# Side-chain replacements in a nanobody against a BolA family protein

The target is a transcriptional regulator of the BolA protein family from Roseibium hamelinense.

Target sequence: MSVKKTIETKLQEQFAPVHLNVIDESENHRGHGGWREGGETHFRVQIASTAFDGMSRVNRHRAINDVLAQELQDGVHALAIEARSPDEPDTRIR

Starting nanobody, numbered sequentially along the chain: QVQLVESGGGLVQAEGSLRLSCLVSGDDFSKYIKGWYRQAPGKQREFVARILRLGLTLYADSVRGRFTISKDNSKKTLYLQMGSLQPEDTAVYYCRLMGDRGYWGQGTQVTVSS

The two are predicted to dock like this:
Amino acid sequence: MSVKKTIETKLQEQFAPVHLNVIDESENHRGHGGWREGGETHFRVQIASTAFDGMSRVNRHRAINDVLAQELQDGVHALAIEARSPDEPDTRIR
Amino acid sequence: QVQLVESGGGLVQAEGSLRLSCLVSGDDFSKYIKGWYRQAPGKQREFVARILRLGLTLYADSVRGRFTISKDNSKKTLYLQMGSLQPEDTAVYYCRLMGDRGYWGQGTQVTVSS
């Protein structure tokens, strides 16, 4: 199973998000720290879940990092996290 | 129909402990994200602790290290173990279920005396 698919599965199971998009952005970091040939080192996570209701941005990031701790240990160098509650505006539409 | 019944509140001295319970009936307990919220006099209701569907626990910074959320699926009960209580923890504590629909309990009063 790809790292991308593993990330998607783990986030879906834990957070039951109403929106989830996991993007491999590794090519944007070619030649920089943490990059490897073959990709799957840099991901963007766009997620909306009621699990984030009432939580600060820092605590939302902490929660996602905790769920993905194994992937961060095994080869994912960076996560760019966009976490929102479903009641918050989707900034991609503005 | 879903019902949430909180219990375990009361008066406790500072540095004391309490354990809150929330008994859930009327639906599949395991399918919900579950949490505790509180509301102090004159303040908005705030997040305290949450347990995700597969057991990951999340805490507000103000209670991290002092409170522990847990669940017992067989008893359909959500718990909040509160330790090192301080007067600022005085509030009505609410159990909440989050899923396709959201549900709130009626609340239980916790009063921490100095």
């Amino acid at each position: 199973m790809s790292v991308k698919k593993t990330i998607e599965t783990k986030l879906q199971e834990q957070f039951a998000p109403v929106h989830l998009n996991v993007i491999d952005e590794s090519e944007n970091h070619r030649g920089h720290g943490g990059w490897r040939e073959g990709g799957e080192t840099h991901f963007r996570v766009q997620i909306a879940s009621t699990a984030f209701d009432g939580m600060s941005r820092v605590n939302r990031h902490r929660a996602i990092n905790d769920v993905l701790a194994q992937e961060l240990q095994d080869g994912v160098h960076a996560l760019a996290i966009e976490a929102r509650s479903p009641d918050e505006p989707d900034t991609r539409i503005r | 129909q879903v019902q949430l019944v909180e219990s375990g509140g009361g008066l406790v001295q500072a540095e004391g402990s309490l354990r809150l319970s929330c008994l859930v009936s009327g639906d599949d307990f395991s399918k919900y994200i579950k949490g505790w919220y509180r509301q102090a006099p004159g303040k908005q209701r705030e997040f305290v602790a949450r347990i995700l569907r597969l057991g990951l626990t999340l805490y507000a910074d103000s209670v991290r290290g002092r409170f522990t959320i847990s669940k017992d699926n067989s008893k359909k009960t959500l718990y909040l173990q509160m330790g090192s209580l301080q007067p600022e923890d005085t509030a009505v504590y609410y159990c909440r279920l989050m899923g396709d629909r959201g549900y709130w309990g009626q609340g239980t009063q916790v009063t921490v005396s100095s």

All structures and binding outcomes described here are computational estimates, and none has been measured.

## Design 1: glutamine in place of Arg96, leucine in place of Gly99

Predicted affinity increases with these replacements in the nanobody's CDR3. Arg96 forms a salt bridge with target Asp53, whereas Gln96 has no stable partner. Leu99 grazes target Ala16 and Thr50, where glycine made no lasting contact. These contacts do not readily explain the gain. Both replacements are kept in the new running best.

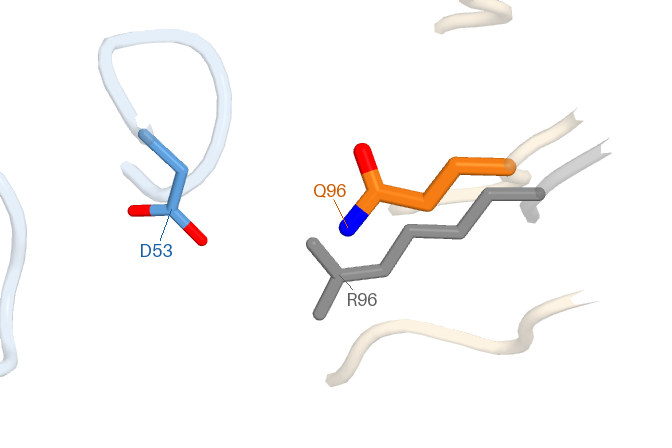
Glutamine in place of Arg96 near target Asp53, with the old side chain gray, the new one orange and target residues blue. These views use one predicted model apiece and draw its polar contacts as dashes; the discussion ignores those that don't recur across predictions.

## Design 2: valine in place of Arg50, aspartate in place of Arg53

This CDR2 pair is strongly disfavored by the calculation. In the running best, binder Arg50 lies against target Ala51 and hydrogen-bonds to its backbone, while Arg53 bonds to the backbone of target Glu13. Neither new side chain can donate such a bond, which may be why no reliable complex emerges.

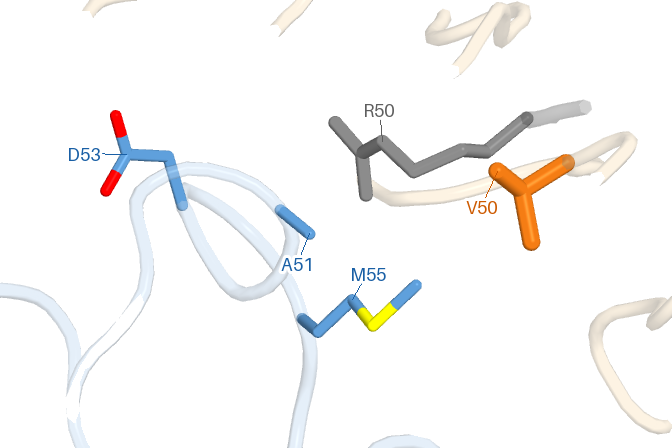
Valine in place of Arg50, with target Ala51, Asp53 and Met55.

## Design 3: asparagine in place of Arg50, glutamine in place of Leu56, isoleucine in place of Gly102

The design is far inferior by the score, and its placement is uncertain. Asparagine may be too short to reach target Ala51 as Arg50 does. However, Leu56, which rests on target Asp66, and the previously unengaged Gly102 change too, so the cause is not isolated.

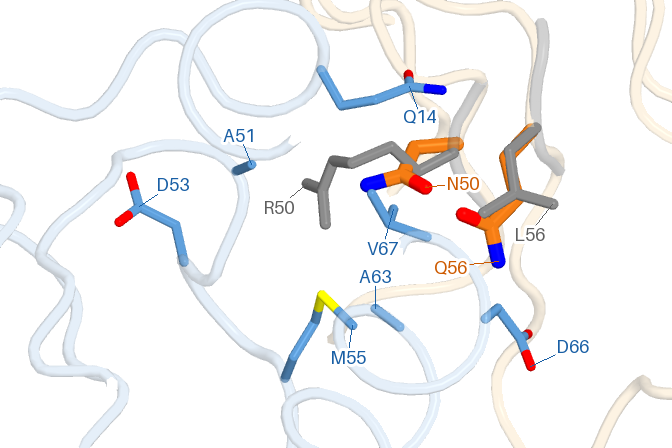
Glutamine in place of Leu56 and asparagine in place of Arg50, overlaid on the earlier pose near target Ala51 and Asp66.

## Design 4: valine in place of Ile33, proline in place of Leu52, lysine in place of Leu54

These replacements are predicted to weaken binding, and the new contacts cannot be assigned. Binder Ile33 in CDR1 and Leu52 in CDR2 cover target Phe15, while Leu52 and Leu54 touch target Gln14. Smaller or charged residues plausibly erode this greasy cluster, and proline may distort the loop.

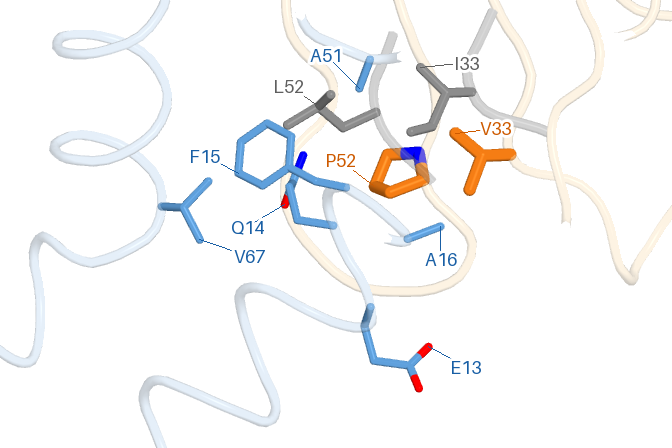
Proline in place of Leu52 and valine in place of Ile33, around target Gln14, Phe15 and Ala51.

## Design 5: tryptophan in place of Arg50, asparagine in place of Leu52, tryptophan in place of Leu56

Predicted affinity decreases, with no dependable binding geometry. Bulky rings may fit poorly where the binder meets target Ala51 and Asp66, and polar asparagine is probably a poorer partner than leucine for target Phe15.

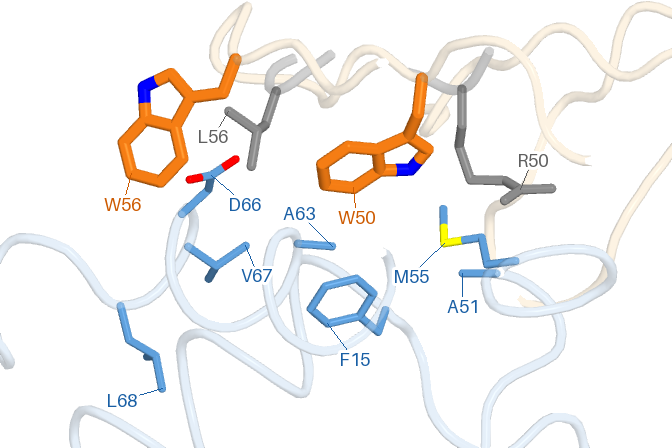
Tryptophan in place of both Arg50 and Leu56, near target Ala51, Met55 and Asp66.

## Design 6: glutamine in place of Leu56, glycine in place of Met98, isoleucine in place of Gly102

This combination is far superior by the score. Gln56 keeps the contact with target Asp66 and adds Val67. Gly98 gives up most of methionine's contact with target Thr50, but Ile102 now lies against Thr50 and Asp53. Binder Gln96 gains a hydrogen bond to target Asp53, and binder Arg53 settles against target Gln14 and Ala16, while Phe47 leaves target Gly54.

Design 3 also contains Gln56 and Ile102, so the contrast points to the loss of Arg50 there, the arrival of Gly98 here, or both. All three replacements are carried forward in the new running best.

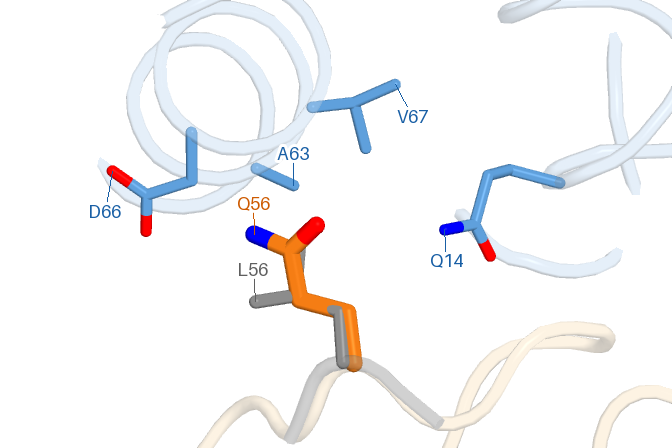
Glutamine in place of Leu56, with target Gln14, Ala63, Asp66 and Val67.

## Design 7: glutamine in place of Leu54, alanine in place of Leu58

Binding is predicted to weaken sharply, and the orientation becomes uncertain. Binder Leu54 leans on target Gln14 and bonds to it through its backbone, while Leu58 covers target Met55 and Ala63. Losing nonpolar surface at both sites is a likely cause.

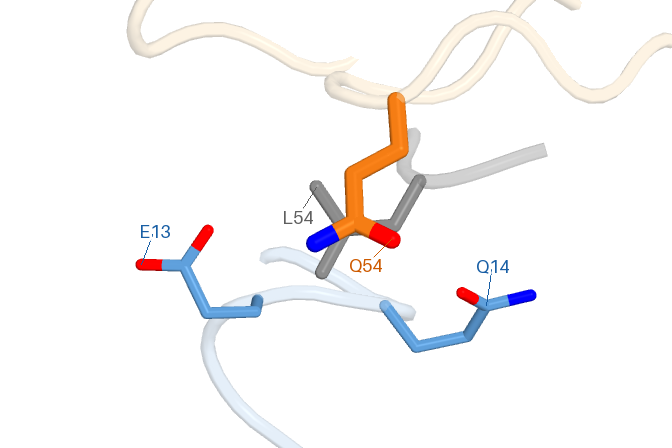
Glutamine in place of Leu54, beside target Glu13 and Gln14.

## Design 8: asparagine in place of Tyr59, lysine in place of Gln96, asparagine in place of Arg101

The calculation strongly disfavors this set. Binder position 59 stays peripheral, and Asn101 loses a faint contact with target Thr50. Lys96 forms a salt bridge with target Asp53, but framework Tyr37 loses its hydrogen bonds to that residue, and Ile33 leaves target Phe15. Gains elsewhere, including a bond from Gln56 to target Gln14, apparently do not compensate.

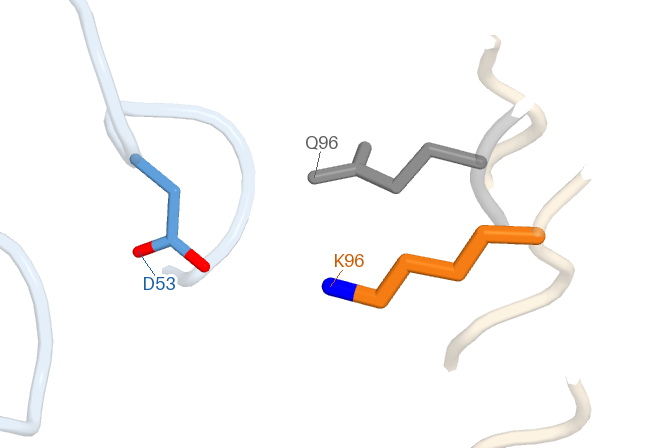
Lysine in place of Gln96, with target Asp53.

## Design 9: arginine in place of Leu58, glycine in place of Leu99

Predicted affinity decreases greatly, and the nanobody adopts a different pose. Arg58 pairs with target Asp53 and Asp87 instead of covering Met55 and Ala63. Gly99 only skims target Met55 and Asn59, lacking the backbone bond that Leu99 makes to Thr50 in the running best. A charge probably suits the nonpolar site of Leu58 poorly.

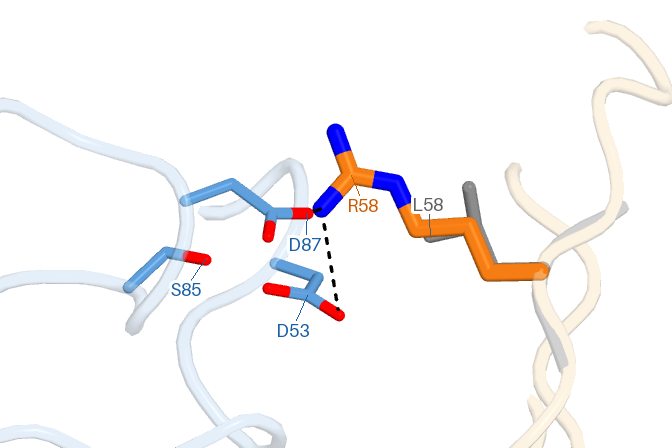
Arginine in place of Leu58 near target Asp53, Ser85 and Asp87, with the old binder overlaid on the new pose.

## Design 10: methionine in place of Leu99, tyrosine in place of Arg101, threonine in place of Ile102

By the score, this design is much inferior. Met99 preserves the backbone bond to target Thr50, but Tyr101 finds no partner, and the smaller Thr102 only brushes target Thr50 and Asp53. Binder Tyr37 and Gln96 each lose a hydrogen bond to Asp53, suggesting that nonpolar bulk at 102 helps support this region.

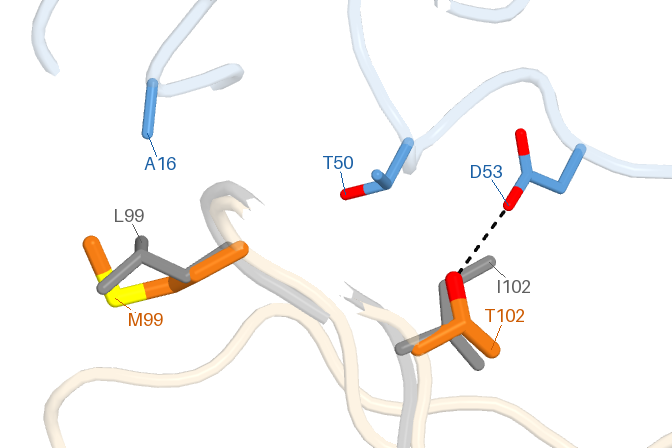
Methionine in place of Leu99 and threonine in place of Ile102, with target Ala16, Thr50 and Asp53.

## Design 11: isoleucine in place of Leu54, asparagine in place of Gln96, leucine in place of Ile102

Predicted affinity is essentially unchanged, and the running best stands. Ile54 retains the contacts with target Gln14 and adds Glu13, while Leu102 still covers target Thr50 and Asp53. The shorter Asn96 no longer bonds to Asp53. Binder Gln56 and Asp61 lose target Asp66 and Arg62, respectively, while Phe47, Arg50 and Arg53 of the binder gain contacts. These conservative exchanges appear to balance out.

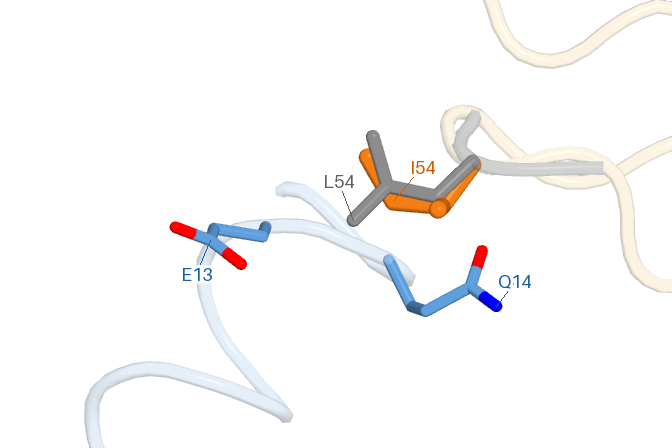
Isoleucine in place of Leu54, beside target Glu13 and Gln14.

## Design 12: serine in place of Arg50, glutamine in place of Arg53, serine in place of Leu99

These replacements are predicted to weaken binding substantially. Ser50 loses target Ala51 and merely grazes Met55. Gln53 keeps target Gln14 and Ala16 but drops the bond to the Glu13 backbone. Ser99 preserves the bond to target Thr50, while Tyr37 loses one to target Asp53. The arginines' reach may be what is missing.

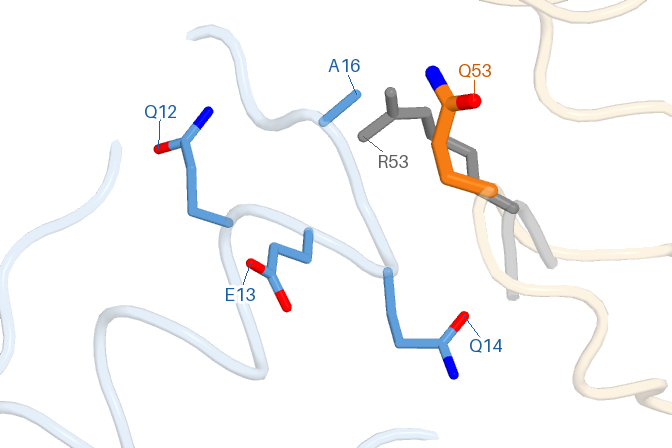
Glutamine in place of Arg53, with target Gln12, Glu13, Gln14 and Ala16.

## Design 13: threonine in place of Ile33, isoleucine in place of Leu54

The pair is disfavored by the calculation. Thr33 still touches target Ala51 but no longer Phe15, and Gln96 loses its bond to target Asp53. Ile54 makes the same contacts as in design 11, where it is tolerated, so the smaller, more polar Thr33 is the likelier cause.

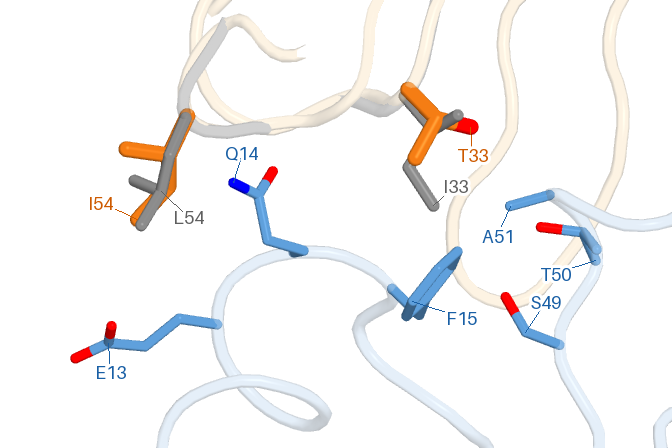
Threonine in place of Ile33 and isoleucine in place of Leu54, near target Glu13, Gln14, Phe15 and Ala51.

## Design 14: tryptophan in place of Leu52, asparagine in place of Gly98, lysine in place of Arg101

The result is far inferior by the score, without a trustworthy model of the complex. Tryptophan may overfill the space Leu52 occupies against target Gln14 and Phe15. Binder Gly98 and Arg101 only skim target Thr50, although a side chain at 98 could alter the shape of CDR3.

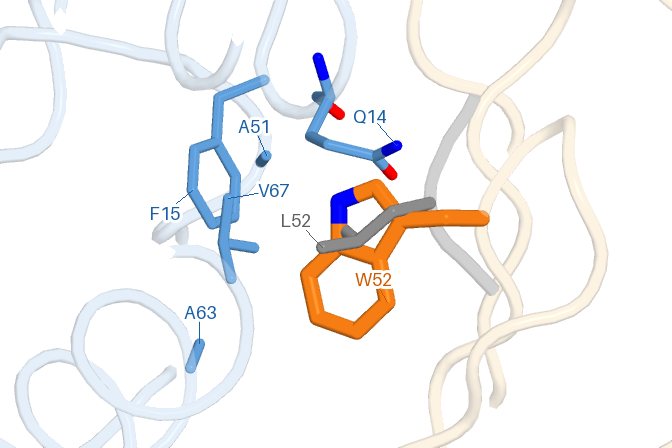
Tryptophan in place of Leu52, near target Gln14, Phe15 and Val67.

## Design 15: phenylalanine in place of Ile33, serine in place of Leu54, arginine in place of Gly98

Predicted affinity decreases steeply, and the binding mode is unresolved. Phe33 may crowd target Phe15 and Ala51, Ser54 offers less surface to target Gln14, and Arg98 adds bulk near target Thr50. Their effects cannot be separated.

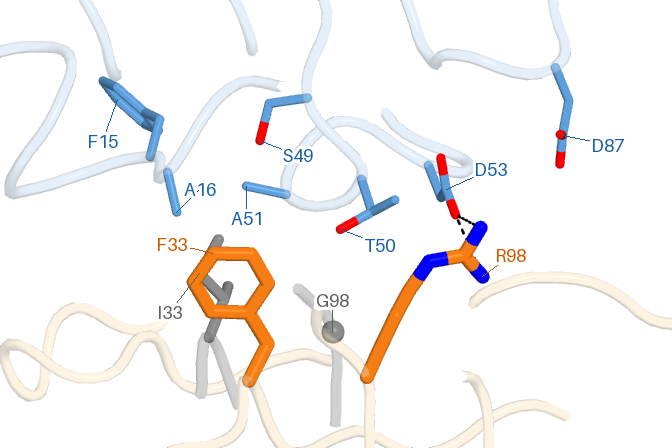
Phenylalanine in place of Ile33 and arginine in place of Gly98, near target Phe15, Thr50 and Ala51.

## Design 16: arginine in place of Gln96, glycine in place of Leu99

Restoring these starting residues is strongly disfavored by the calculation. Arg96 regains its salt bridge with target Asp53, but Tyr37 loses a hydrogen bond there, and Gly99 lacks the backbone bond to target Thr50. Contacts with target Gln14 and Asp66 also thin, despite gains by binder Phe47 and Arg50. As in design 8, a positive charge at 96 may compete with Tyr37.

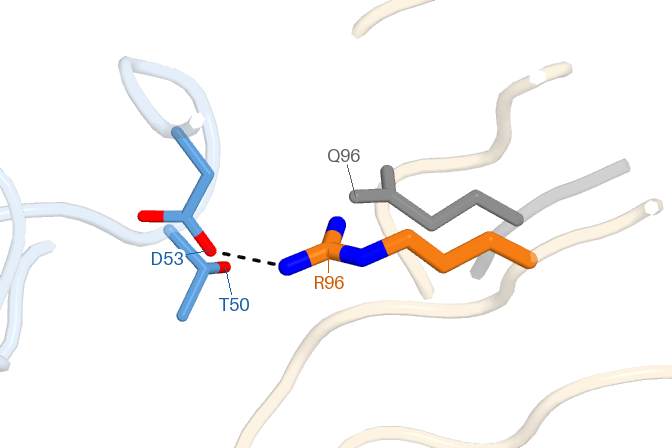
Arginine in place of Gln96, with target Thr50 and Asp53.

## Design 17: asparagine in place of both Arg50 and Arg53, histidine in place of Leu54

A large weakening of binding is predicted, and the nanobody cannot be placed reliably. The short asparagines probably cannot reach the backbones of target Ala51 and Glu13, while histidine changes the aliphatic surface facing target Gln14.

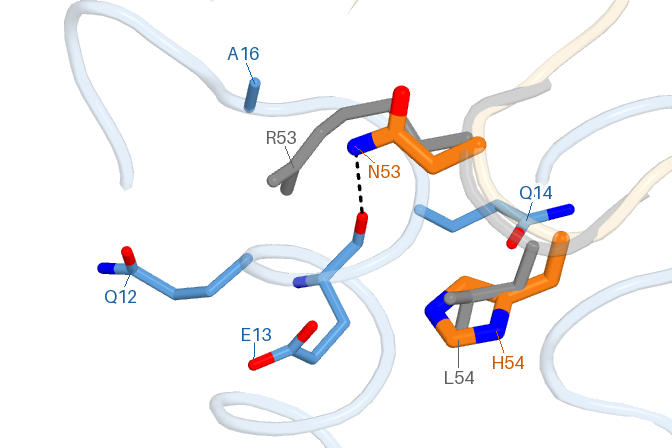
Asparagine in place of Arg53 and histidine in place of Leu54, near target Glu13, Gln14 and Ala16.

## Design 18: alanine in place of Leu52, valine in place of Arg53, serine in place of Gly98

The calculation heavily disfavors this design and leaves its pose in doubt. Ala52 presumably uncovers target Phe15, and Val53 has no side-chain donor for target Glu13. The contribution of Ser98, near target Thr50, is unclear.

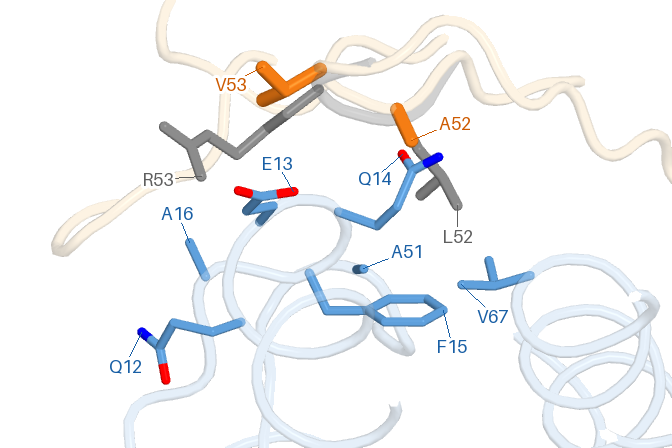
Valine in place of Arg53 and alanine in place of Leu52, overlaid on the earlier pose near target Glu13, Gln14 and Phe15.

## Design 19: glutamine in place of Arg50, leucine in place of Arg53, glutamate in place of Gln56

Predicted affinity decreases markedly. Gln50 preserves arginine's contacts with target Ala51, and Leu53 keeps target Gln14 and Ala16 but loses the Glu13 bond. Glu56 trades contact with target Asp66 and Val67 for a probable repulsion from Asp66. Binder Tyr37 and Gln96 also each lose a bond to target Asp53.

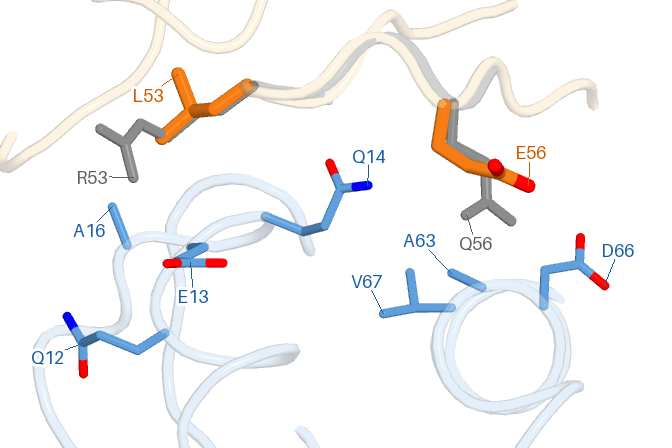
Leucine in place of Arg53 and glutamate in place of Gln56, near target Glu13, Gln14, Asp66 and Val67.

## The final design and what the target favors

Design 6 is the overall best, far superior to the start by the score and with a confidently predicted interface. It carries Gln56, Gln96, Gly98, Leu99 and Ile102.

Final nanobody: QVQLVESGGGLVQAEGSLRLSCLVSGDDFSKYIKGWYRQAPGKQREFVARILRLGQTLYADSVRGRFTISKDNSKKTLYLQMGSLQPEDTAVYYCQLGLDRIYWGQGTQVTVSS

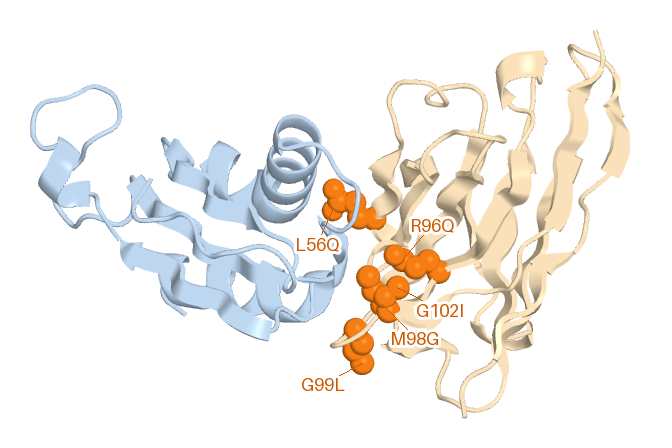
The whole final complex, with the target pale blue, the binder pale orange and the side chains that differ from the start as orange spheres.

Because every design changes several residues, preferences at single positions are inferences. The predictions favor medium-sized aliphatic side chains: binder Ile33 and Leu52 at target Phe15, Leu58 at target Met55 and Ala63, and leucine or isoleucine at both 54 (facing target Gln14) and 102 (facing target Thr50 and Asp53). They also favor Arg50 and Arg53 as long donors to the target backbone at Ala51 and Glu13, and neutral Gln56 beside target Asp66.

At target Asp53, the calculation prefers neutral partners. Every design that loses the hydrogen bond from Tyr37 scores far lower, whereas the bond from Gln96 appears dispensable. Gly98 and Leu99, the latter bonding through its backbone to target Thr50, complete the favored CDR3.

The predictions argue against a positive charge at binder position 58 or 96, even when it forms a salt bridge, and against a negative charge at 56. They also disfavor designs that replace either CDR2 arginine, or that shrink, enlarge or add polarity to the side chains covering target Phe15.